A leucine on a strand of the target, just past a short loop rich in small residues, lay at the center of the surface covered by the starting nanobody. The target was 8-oxo-dGTP diphosphatase from Bacillota, an enzyme that hydrolyzes an oxidized nucleotide. All structures and binding outcomes here were predictions, with no affinity measurements behind them.

Target sequence: MLEVSAAILEQDGKILICQRSASKSCGLLWEFPGGKKEPHETIAQSLVRECQEELGITICKPVFFADVILPDKNLHLNFFKTAIQSGCLTRKEHAAFAWISPDEIGQYTFCPSDQQMLATVSLNALFQPYSSCQDKD

Starting nanobody: QVQLVESGGGLVRTGGSLRLSCAASGSGVRKNPIKWYRQAPGLQREWIATIGQGNTIGYASSVEGRFTGSRENEETVYLYLNNLEPEDTAVYYCEVLDLLTFENYWGQGTQVTVSS

Predicted structure:
């Protein structure tokens, strides 16, 4: 099964969502950023790498939050809570970014796997502040 | 039950214009982004535009500036084809993702033929 990581980045009571490029599968739908695990890394290491590659940021230690299994797609998505440790968001692959509050989440249409995760978690848990970030390194 | 219907194709001279429409019905596909593709004889299907909710639209570089998309309502989008050239001759298809079943649906296509 293909292992995929995704980041729930929290900042000041908001979380980051990303709009997929129009040309991609699920184009212009919204997602949590991440990507496929490579053979020689852990799922958490893959998320650190993907956030650097796709967003231009270094993230704090990821903490597992939830997962979604899509057997028909041979896909396992692993969602982690984290925060920006350093760097500034750079749009490299996505059509747009949005920092959203709990009352805004219903304004967006998400990719199927992300929507499935959102349907199974509490909104309070999703927006819980991330407090484990170390200021340096 | 999901149904996708393209219409608006036809024969037009170089420099002419057409309006294509795509209607996607079904509870899992309302409001969803609708993607436009085209397939010329002997070539692979080519993505050309995605029309999302509101004002969000993306275009392939090959049609940007000449083609304009718009959403009429939750089920229907238009693709305005302007300044058409013979290389735009193709069958034009739309595609939508059903968010309840995670399946993609395609229309039957509408033929656009651009003559000199």
């Amino acid at each position: 099964m293909l292992e995929v990581s995704a980041a729930i980045l929290e900042q000041d009571g908001k979380i980051l969502i990303c709009q997929r490029s129009a040309s991609k599968s699920c184009g212009l739908l919204w997602e949590f950023p991440g990507g496929k695990k490579e053979p020689h890394e852990t799922i958490a290491q893959s998320l650190v790498r993907e956030c650097q590659e796709e967003l231009g940021i270094t993230i704090c230690k990821p903490v597992f939050f939830a997962d979604v299994i899509l057997p028909d797609k041979n896909l396992h998505l692993n969602f982690f809570k984290t925060a920006i440790q350093s760097g500034c968001l750079t749009r490299k692959e996505h059509a747009a970014f949005a920092w959203i509050s709990p009352d805004e989440i219903g304004q967006y249409t998400f990719c199927p796997s992300d929507q499935q995760m959102l349907a199974t978690v509490s909104l309070n848990a999703l927006f819980q502040p991330y407090s484990s970030c170390q200021d340096k390194d | 039950q999901v149904q996708l219907v393209e219409s608006g194709g036809g024969l037009v001279r170089t420099g002419g214009s057409l309006r294509l429409s795509c209607a996607a019905s079904g509870s899992g596909v309302r409001k969803n982004p609708i993607k436009w593709y085209r397939q010329a004889p002997g070539l692979q299907r080519e993505w050309i535009a995605t029309i999302g909710q509101g004002n969000t639209i993306g275009y392939a570089s090959s049609v940007e500036g000449r083609f304009t998309g718009s959403r009429e309502n939750e089920e229907t989008v238009y693709l305005y084809l302007n300044n058409l050239e013979p290389e735009d001759t193709a069958v034009y298809y739309c595609e939508v993702l059903d968010l309840l079943t995670f399946e993609n649906y395609w229309g039957q296509g509408t033929q656009v033929t651009v003559s000199s």

Residues are numbered sequentially along each chain, without an antibody numbering scheme. That leucine was target L28, and binder P33 in CDR1 and T50 and T56 in CDR2 rested against it. Binder K35 and T50 hydrogen-bonded to the backbone of the target loop, at K24 and A22 respectively, while framework W47 lay against target A22 and S23. In CDR3, L97, L99 and F102 gathered around target P112, in a helix. Each step mutated the working design, meaning the best one so far.

## Step 1: N32->G

The mutation N32->G removed a CDR1 side chain that only grazed target T109. Predicted binding was essentially unchanged, and the mutation was not kept. G32 made no lasting contact with the target, which suggested that the asparagine had contributed little.

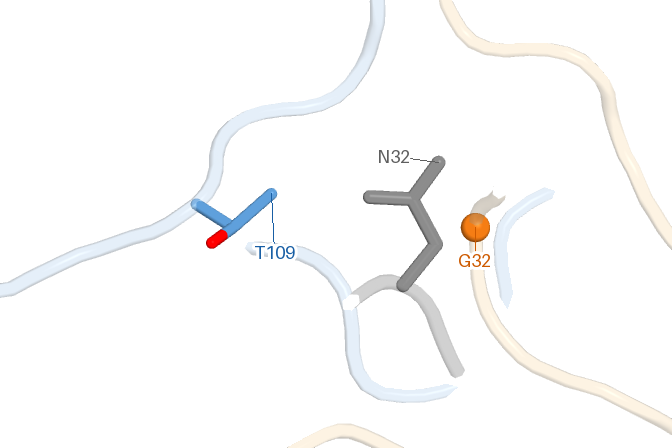
N32->G is shown near target T109, with the old side chain in gray, the new one in orange and target residues in blue. The close-ups each come from a single predicted structure, whose polar contacts are dashed; only those that persist from model to model count as bonds in the text.

## Step 2: G58->K

In CDR2, G58->K put a long, positive side chain on a glycine that brushed target A22 and L28. The variant was a poorer predicted binder and was dropped. It had no reliably modelled binding mode, perhaps because there was little room for a side chain so close to the target.

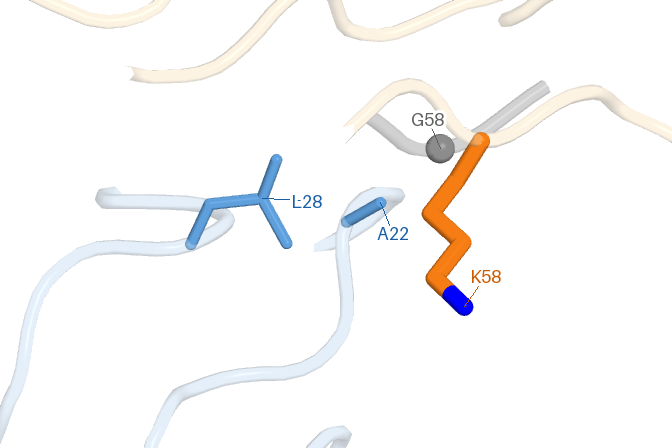
G58->K is shown with target A22 and L28.

## Step 3: P33->Y and G52->F

This step introduced two aromatic rings, P33->Y in CDR1 and G52->F in CDR2. The proline had packed against target L28 and L29, and the glycine had lightly touched L28. The pair was disfavored by the calculation and set aside. No convincing complex emerged. Crowding around L28 was a plausible cause, though the effects of the two mutations could not be separated.

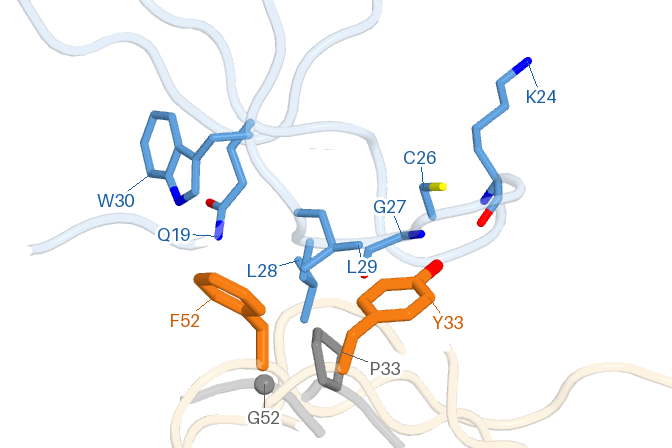
P33->Y and G52->F are overlaid on the earlier design's pose, with target residues including G27, L28 and L29.

## Step 4: T56->L

T56->L replaced a CDR2 threonine that rested on target L28 with a larger, fully nonpolar residue. Predicted binding was weaker, so the threonine stayed. The variant's position on the target became uncertain. Pairing leucine with leucine can add hydrophobic contact, but this spot may have been better suited to a polar group.

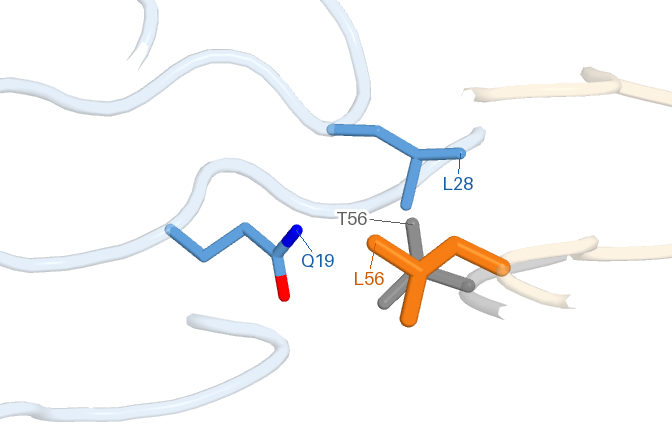
T56->L is shown with target Q19 and L28.

## Step 5: G52->A and L97->S

G52->A added a methyl group where CDR2 skimmed target L28, and L97->S shortened a CDR3 leucine that packed against target P112. Together they were computed to be unfavorable, and neither was retained. The complex could not be modelled with confidence. Serine would offer the proline ring much less nonpolar surface, but the alanine could also have been responsible.

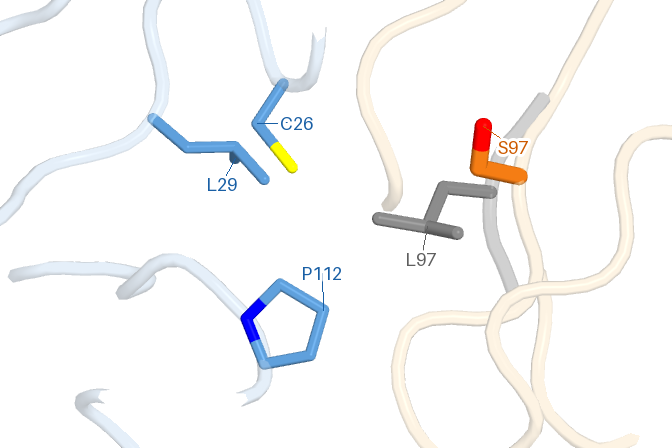
L97->S is shown with target C26, L29 and P112.

## Step 6: T50->V

Binder T50, in CDR2, hydrogen-bonded to the backbone of target A22 and packed against A22 and L28. T50->V kept its branched shape but exchanged the hydroxyl for a methyl. This was predicted to weaken binding and was discarded. No dependable binding mode remained. Because valine is so close to threonine in size, the lost hydrogen bond was the likeliest explanation.

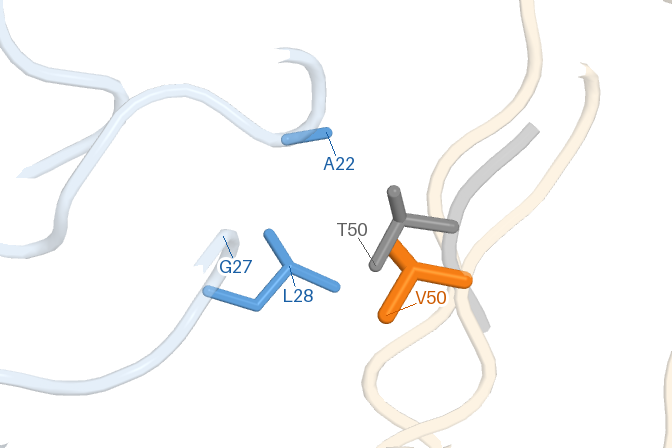
T50->V is shown with target A22, G27 and L28.

## Step 7: G58->E

G58->E placed a negative charge at the CDR2 glycine bordering target A22 and L28. The calculation disfavored it, and the glycine was kept. As with lysine, the binder had no well-defined placement. A similar result from opposite charges pointed to side-chain bulk, or the loss of glycine's backbone freedom, more than to electrostatics.

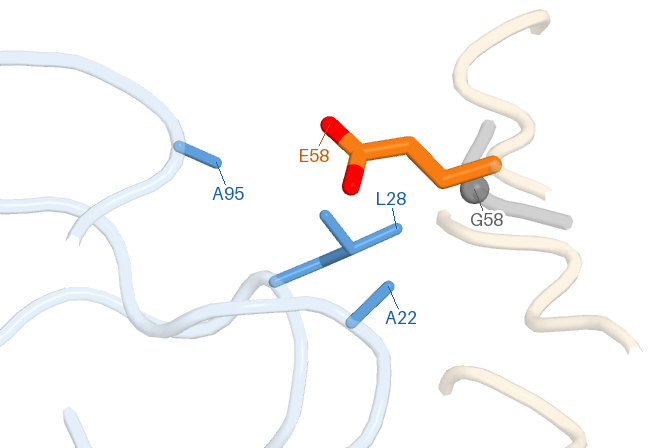
G58->E is shown with target A22, L28 and A95.

## Step 8: T50->Y

With T50->Y, the residue that bonded to target A22 and leaned on L28 kept a hydroxyl, now at the end of an aromatic ring. The result was a poorer predicted binder, which was not carried forward. Its docking was unresolved. Tyrosine probably held its hydroxyl too far out to replace that of threonine, and the ring needed extra space.

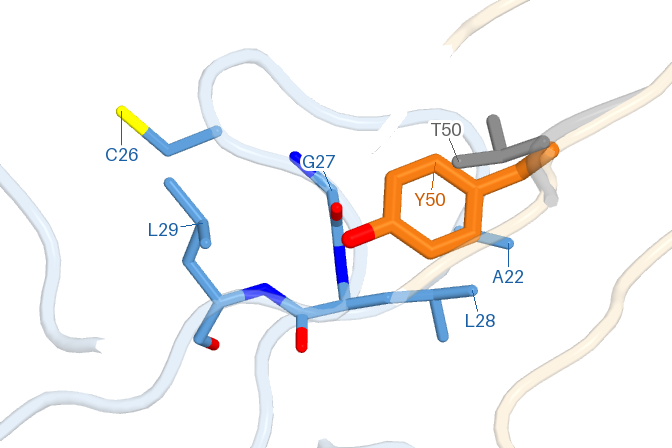
T50->Y is overlaid on the earlier design's pose, with target A22, C26, G27, L28 and L29.

## Step 9: T56->E and I57->T

Neighboring CDR2 residues changed together in T56->E and I57->T. The threonine had packed on target L28, which the isoleucine only just reached. Predicted binding was much stronger, and this variant became the working design.

E56 now hydrogen-bonded to target Q19, while T57 remained in marginal contact with L28. The unchanged binder Q53 also gained a hydrogen bond, to target T109. Glutamate has the length and the acceptor oxygens to engage a glutamine amide, which leucine could not have done in step 4. That made the Q19 bond an attractive explanation, but neither mutation was tested alone, so the gain belonged to the pair.

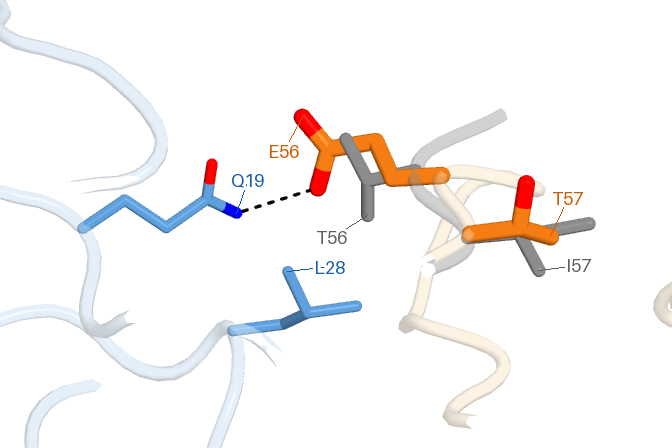
T56->E and I57->T are shown with target Q19 and L28.

## Step 10: I51->F and G58->V

I51->F and G58->V enlarged two CDR2 residues at the fringe of the interface, where I51 grazed target L28 and G58 now grazed only A22. The combination was computed to be strongly unfavorable and was dropped. No trustworthy complex was obtained. This fitted the earlier signs that position 58 had little room, although the phenylalanine may have shared the cost.

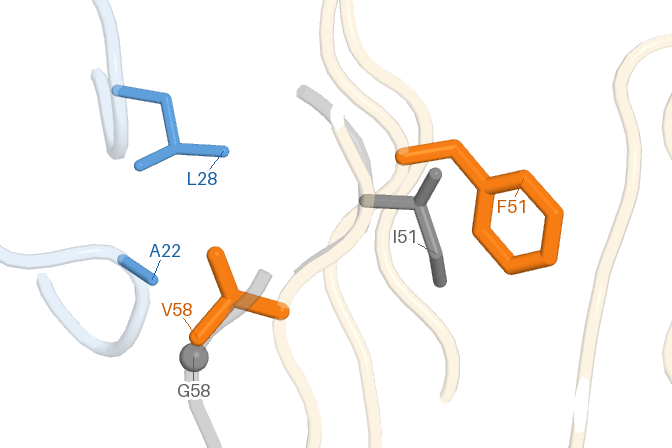
G58->V and I51->F are shown with target A22 and L28.

## Step 11: T50->M

T50->M substituted a flexible, nonpolar chain for the threonine, which still bonded to target A22 and packed on A22 and L28. The variant was a far poorer predicted binder, and the working design stood. The model settled on no clear arrangement. Methionine could not donate the hydrogen bond, and its flexibility apparently did not compensate.

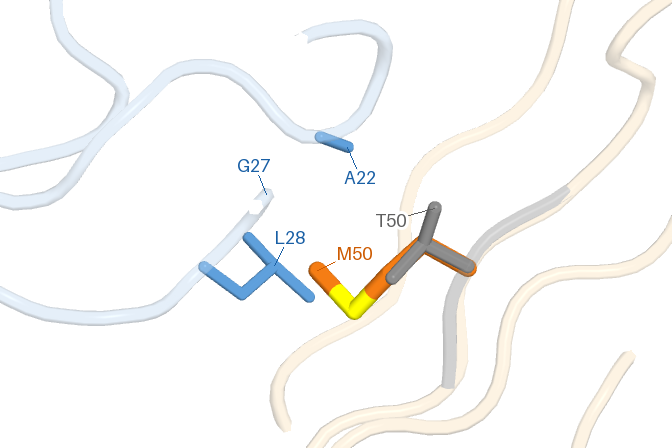
T50->M is overlaid on the earlier design's pose, with target A22, G27 and L28.

## Step 12: G52->A

G52->A was now made alone, at the CDR2 glycine in slight contact with target L28. It was predicted to weaken binding and was not adopted. A52 did pack against L28, so closer contact was not enough to help. The contacts left the loss unexplained, though the methyl may have strained the loop. Alanine could therefore account for some or all of the result in step 5.

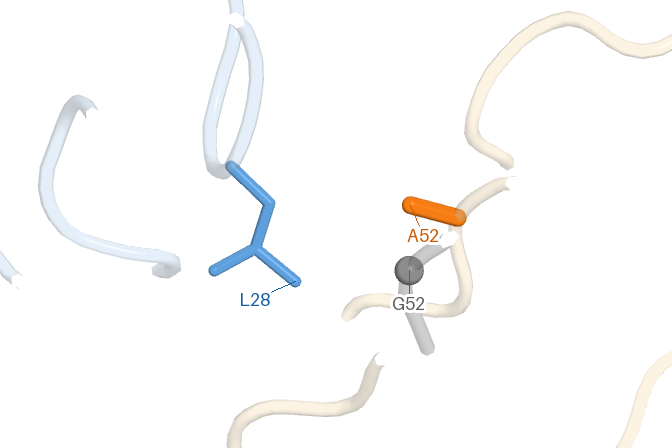
G52->A is shown with target L28.

## Step 13: I51->F

I51->F was also tried singly, replacing the CDR2 isoleucine that skimmed target L28. Predicted binding was weaker, and the isoleucine remained. F51 had no persistent contact with the target. This residue usually points into a nanobody's own core, so the ring may have disturbed the support for CDR2. The loss was smaller than in step 10, implying that G58->V had added a penalty there.

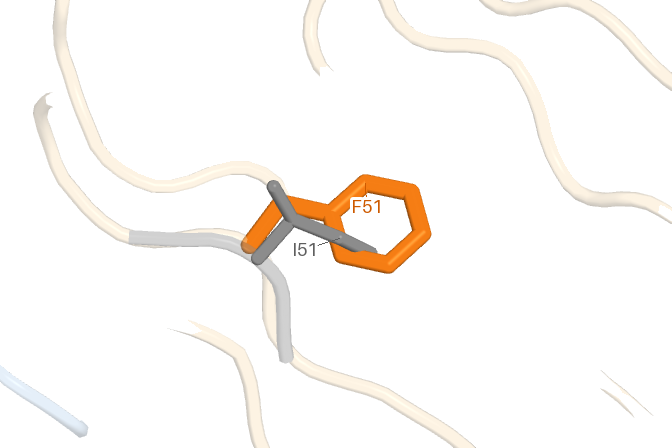
I51->F is shown, with no target residue close enough to be drawn.

## Step 14: I51->W

I51->W put a still larger ring at the same position on the margin of target L28. The calculation strongly disfavored it, and it was abandoned. This time the binding mode itself was uncertain. The trend from isoleucine through phenylalanine to tryptophan suggested a size limit within the binder.

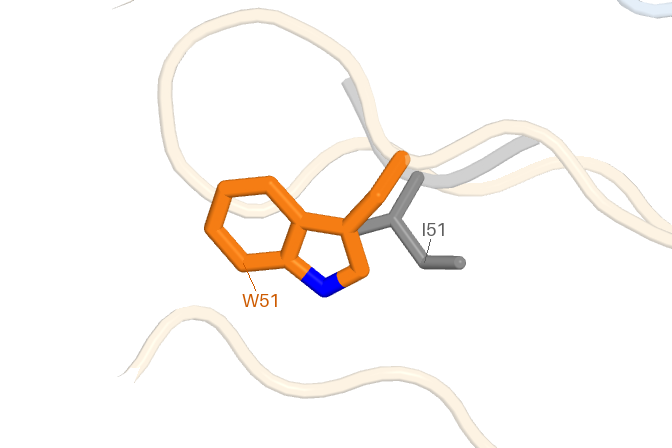
I51->W is shown, with no target residue close enough to be drawn.

## Step 15: T50->H

T50->H offered a ring capable of hydrogen bonding in place of the threonine seated against target A22 and L28. Predicted binding was much weaker, and the mutation was left behind. No credible complex was modelled. As with tyrosine, a polar group seemed insufficient without threonine's compact geometry.

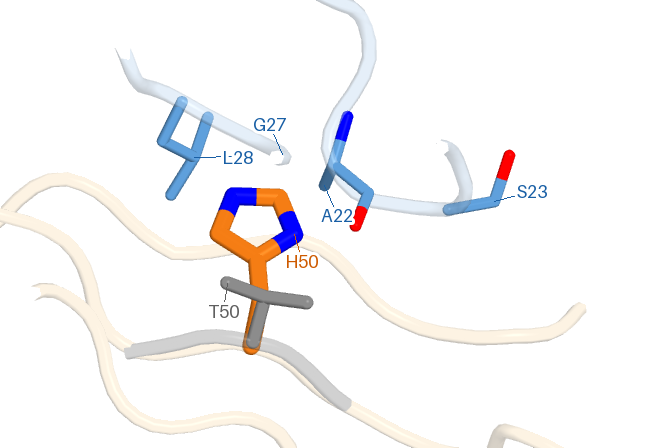
T50->H is overlaid on the earlier design's pose, with target A22, S23, G27 and L28.

## Step 16: P33->L and T50->A

P33->L altered the CDR1 proline, which by now packed only on target L29, and T50->A trimmed the threonine that engaged A22 and L28. The double mutant was a much poorer predicted binder and went no further. Its placement was unreliable. Losing the T50 hydroxyl could have been enough, so the step said little about leucine at position 33.

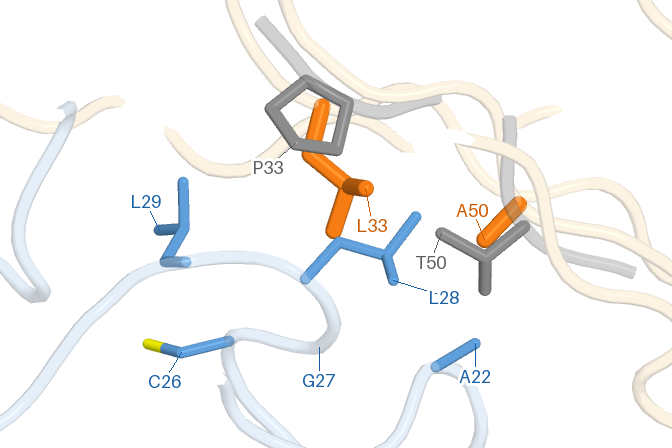
P33->L and T50->A are shown with target A22, C26, G27, L28 and L29.

## Step 17: F102->D

In CDR3, F102->D exchanged an aromatic ring lying against target P112 for a short acidic side chain. The mutation was computed to be favorable and joined the working design. D102 kept contact with P112, and it also packed against target K73 and formed a salt bridge with it. The position had looked like part of a hydrophobic cluster, but it was within reach of a lysine. Pairing with that charge probably outweighed the loss of the ring.

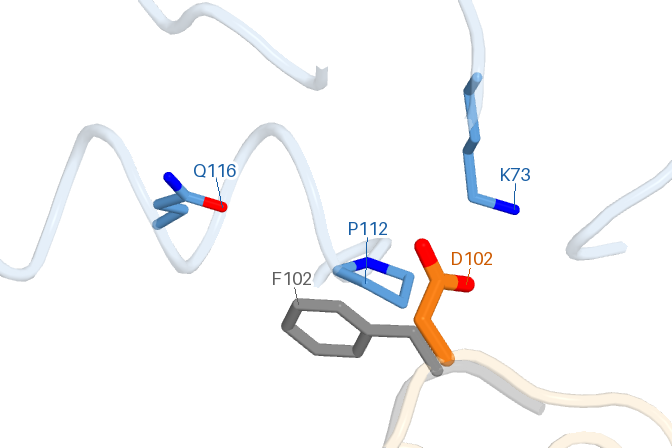
F102->D is shown with target K73, P112 and Q116.

## Step 18: N32->S

N32->S shortened a CDR1 residue that no longer made steady contact with the target. The variant was a better predicted binder and became the working design. S32 made no steady contact either. Elsewhere, binder L99 gained packing against target L29, and binder Q53 lost its hydrogen bond to T109. The benefit was probably indirect, perhaps a small resettling of the loops, but the contacts did not establish the cause. Glycine had been neutral here, although in an earlier design.

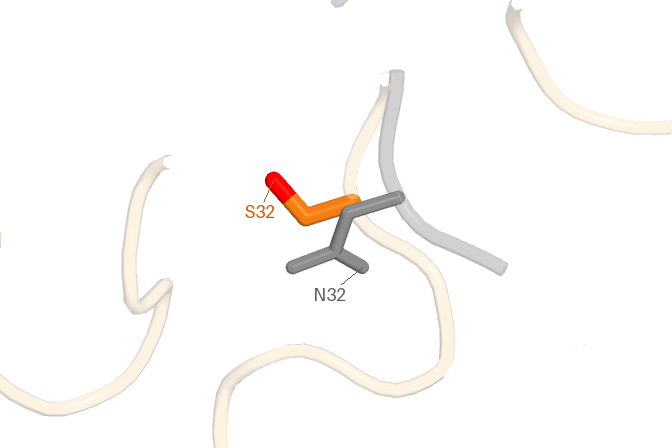
N32->S is shown, with no target residue close enough to be drawn.

## The resulting design

The best design overall carried N32->S, T56->E, I57->T and F102->D. It was a far better predicted binder than the starting nanobody, and its interface was modelled with confidence.

Final nanobody: QVQLVESGGGLVRTGGSLRLSCAASGSGVRKSPIKWYRQAPGLQREWIATIGQGNETGYASSVEGRFTGSRENEETVYLYLNNLEPEDTAVYYCEVLDLLTDENYWGQGTQVTVSS

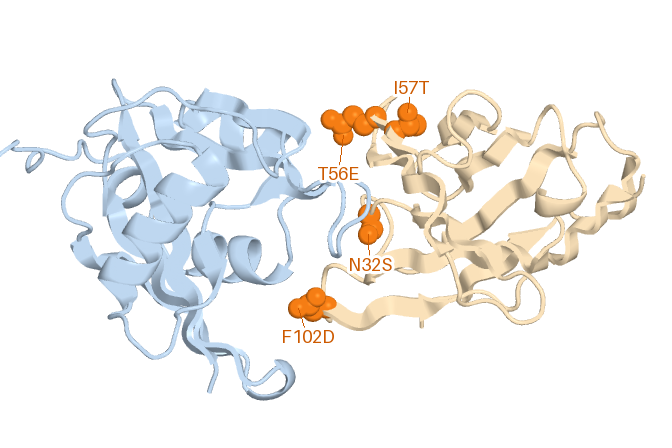
The whole final complex is shown with the target in pale blue, the binder in pale orange and the side chains that differ from the start as orange spheres.

## What the predictions favored

At the center, the predictions favored a compact hydroxyl side chain at binder position 50, bonded to the backbone of target A22 and packed against A22 and L28. Every replacement for that threonine was disfavored. Binder K35 bonded to the backbone of target S23 and K24, and W47 covered A22 and S23, though neither was mutated. Nonpolar contact came from binder P33 and L99 on target L29, and from L97 and L99 on P112. These were observed in the models but never tested singly.

The predicted gains came around this core. Aspartate at binder position 102 paired with target K73, and glutamate at 56 reached target Q19, in a variant that also carried T57. Serine was favored at 32 without touching the target.

The predictions argued against adding bulk or hydrophobic surface around target L28. They favored keeping glycine at binder positions 52 and 58, and avoiding aromatic rings at 51 and leucine at 56. Overall, they favored a CDR2 that stayed small where it met the target, with acidic side chains reaching polar partners at the edges of the site.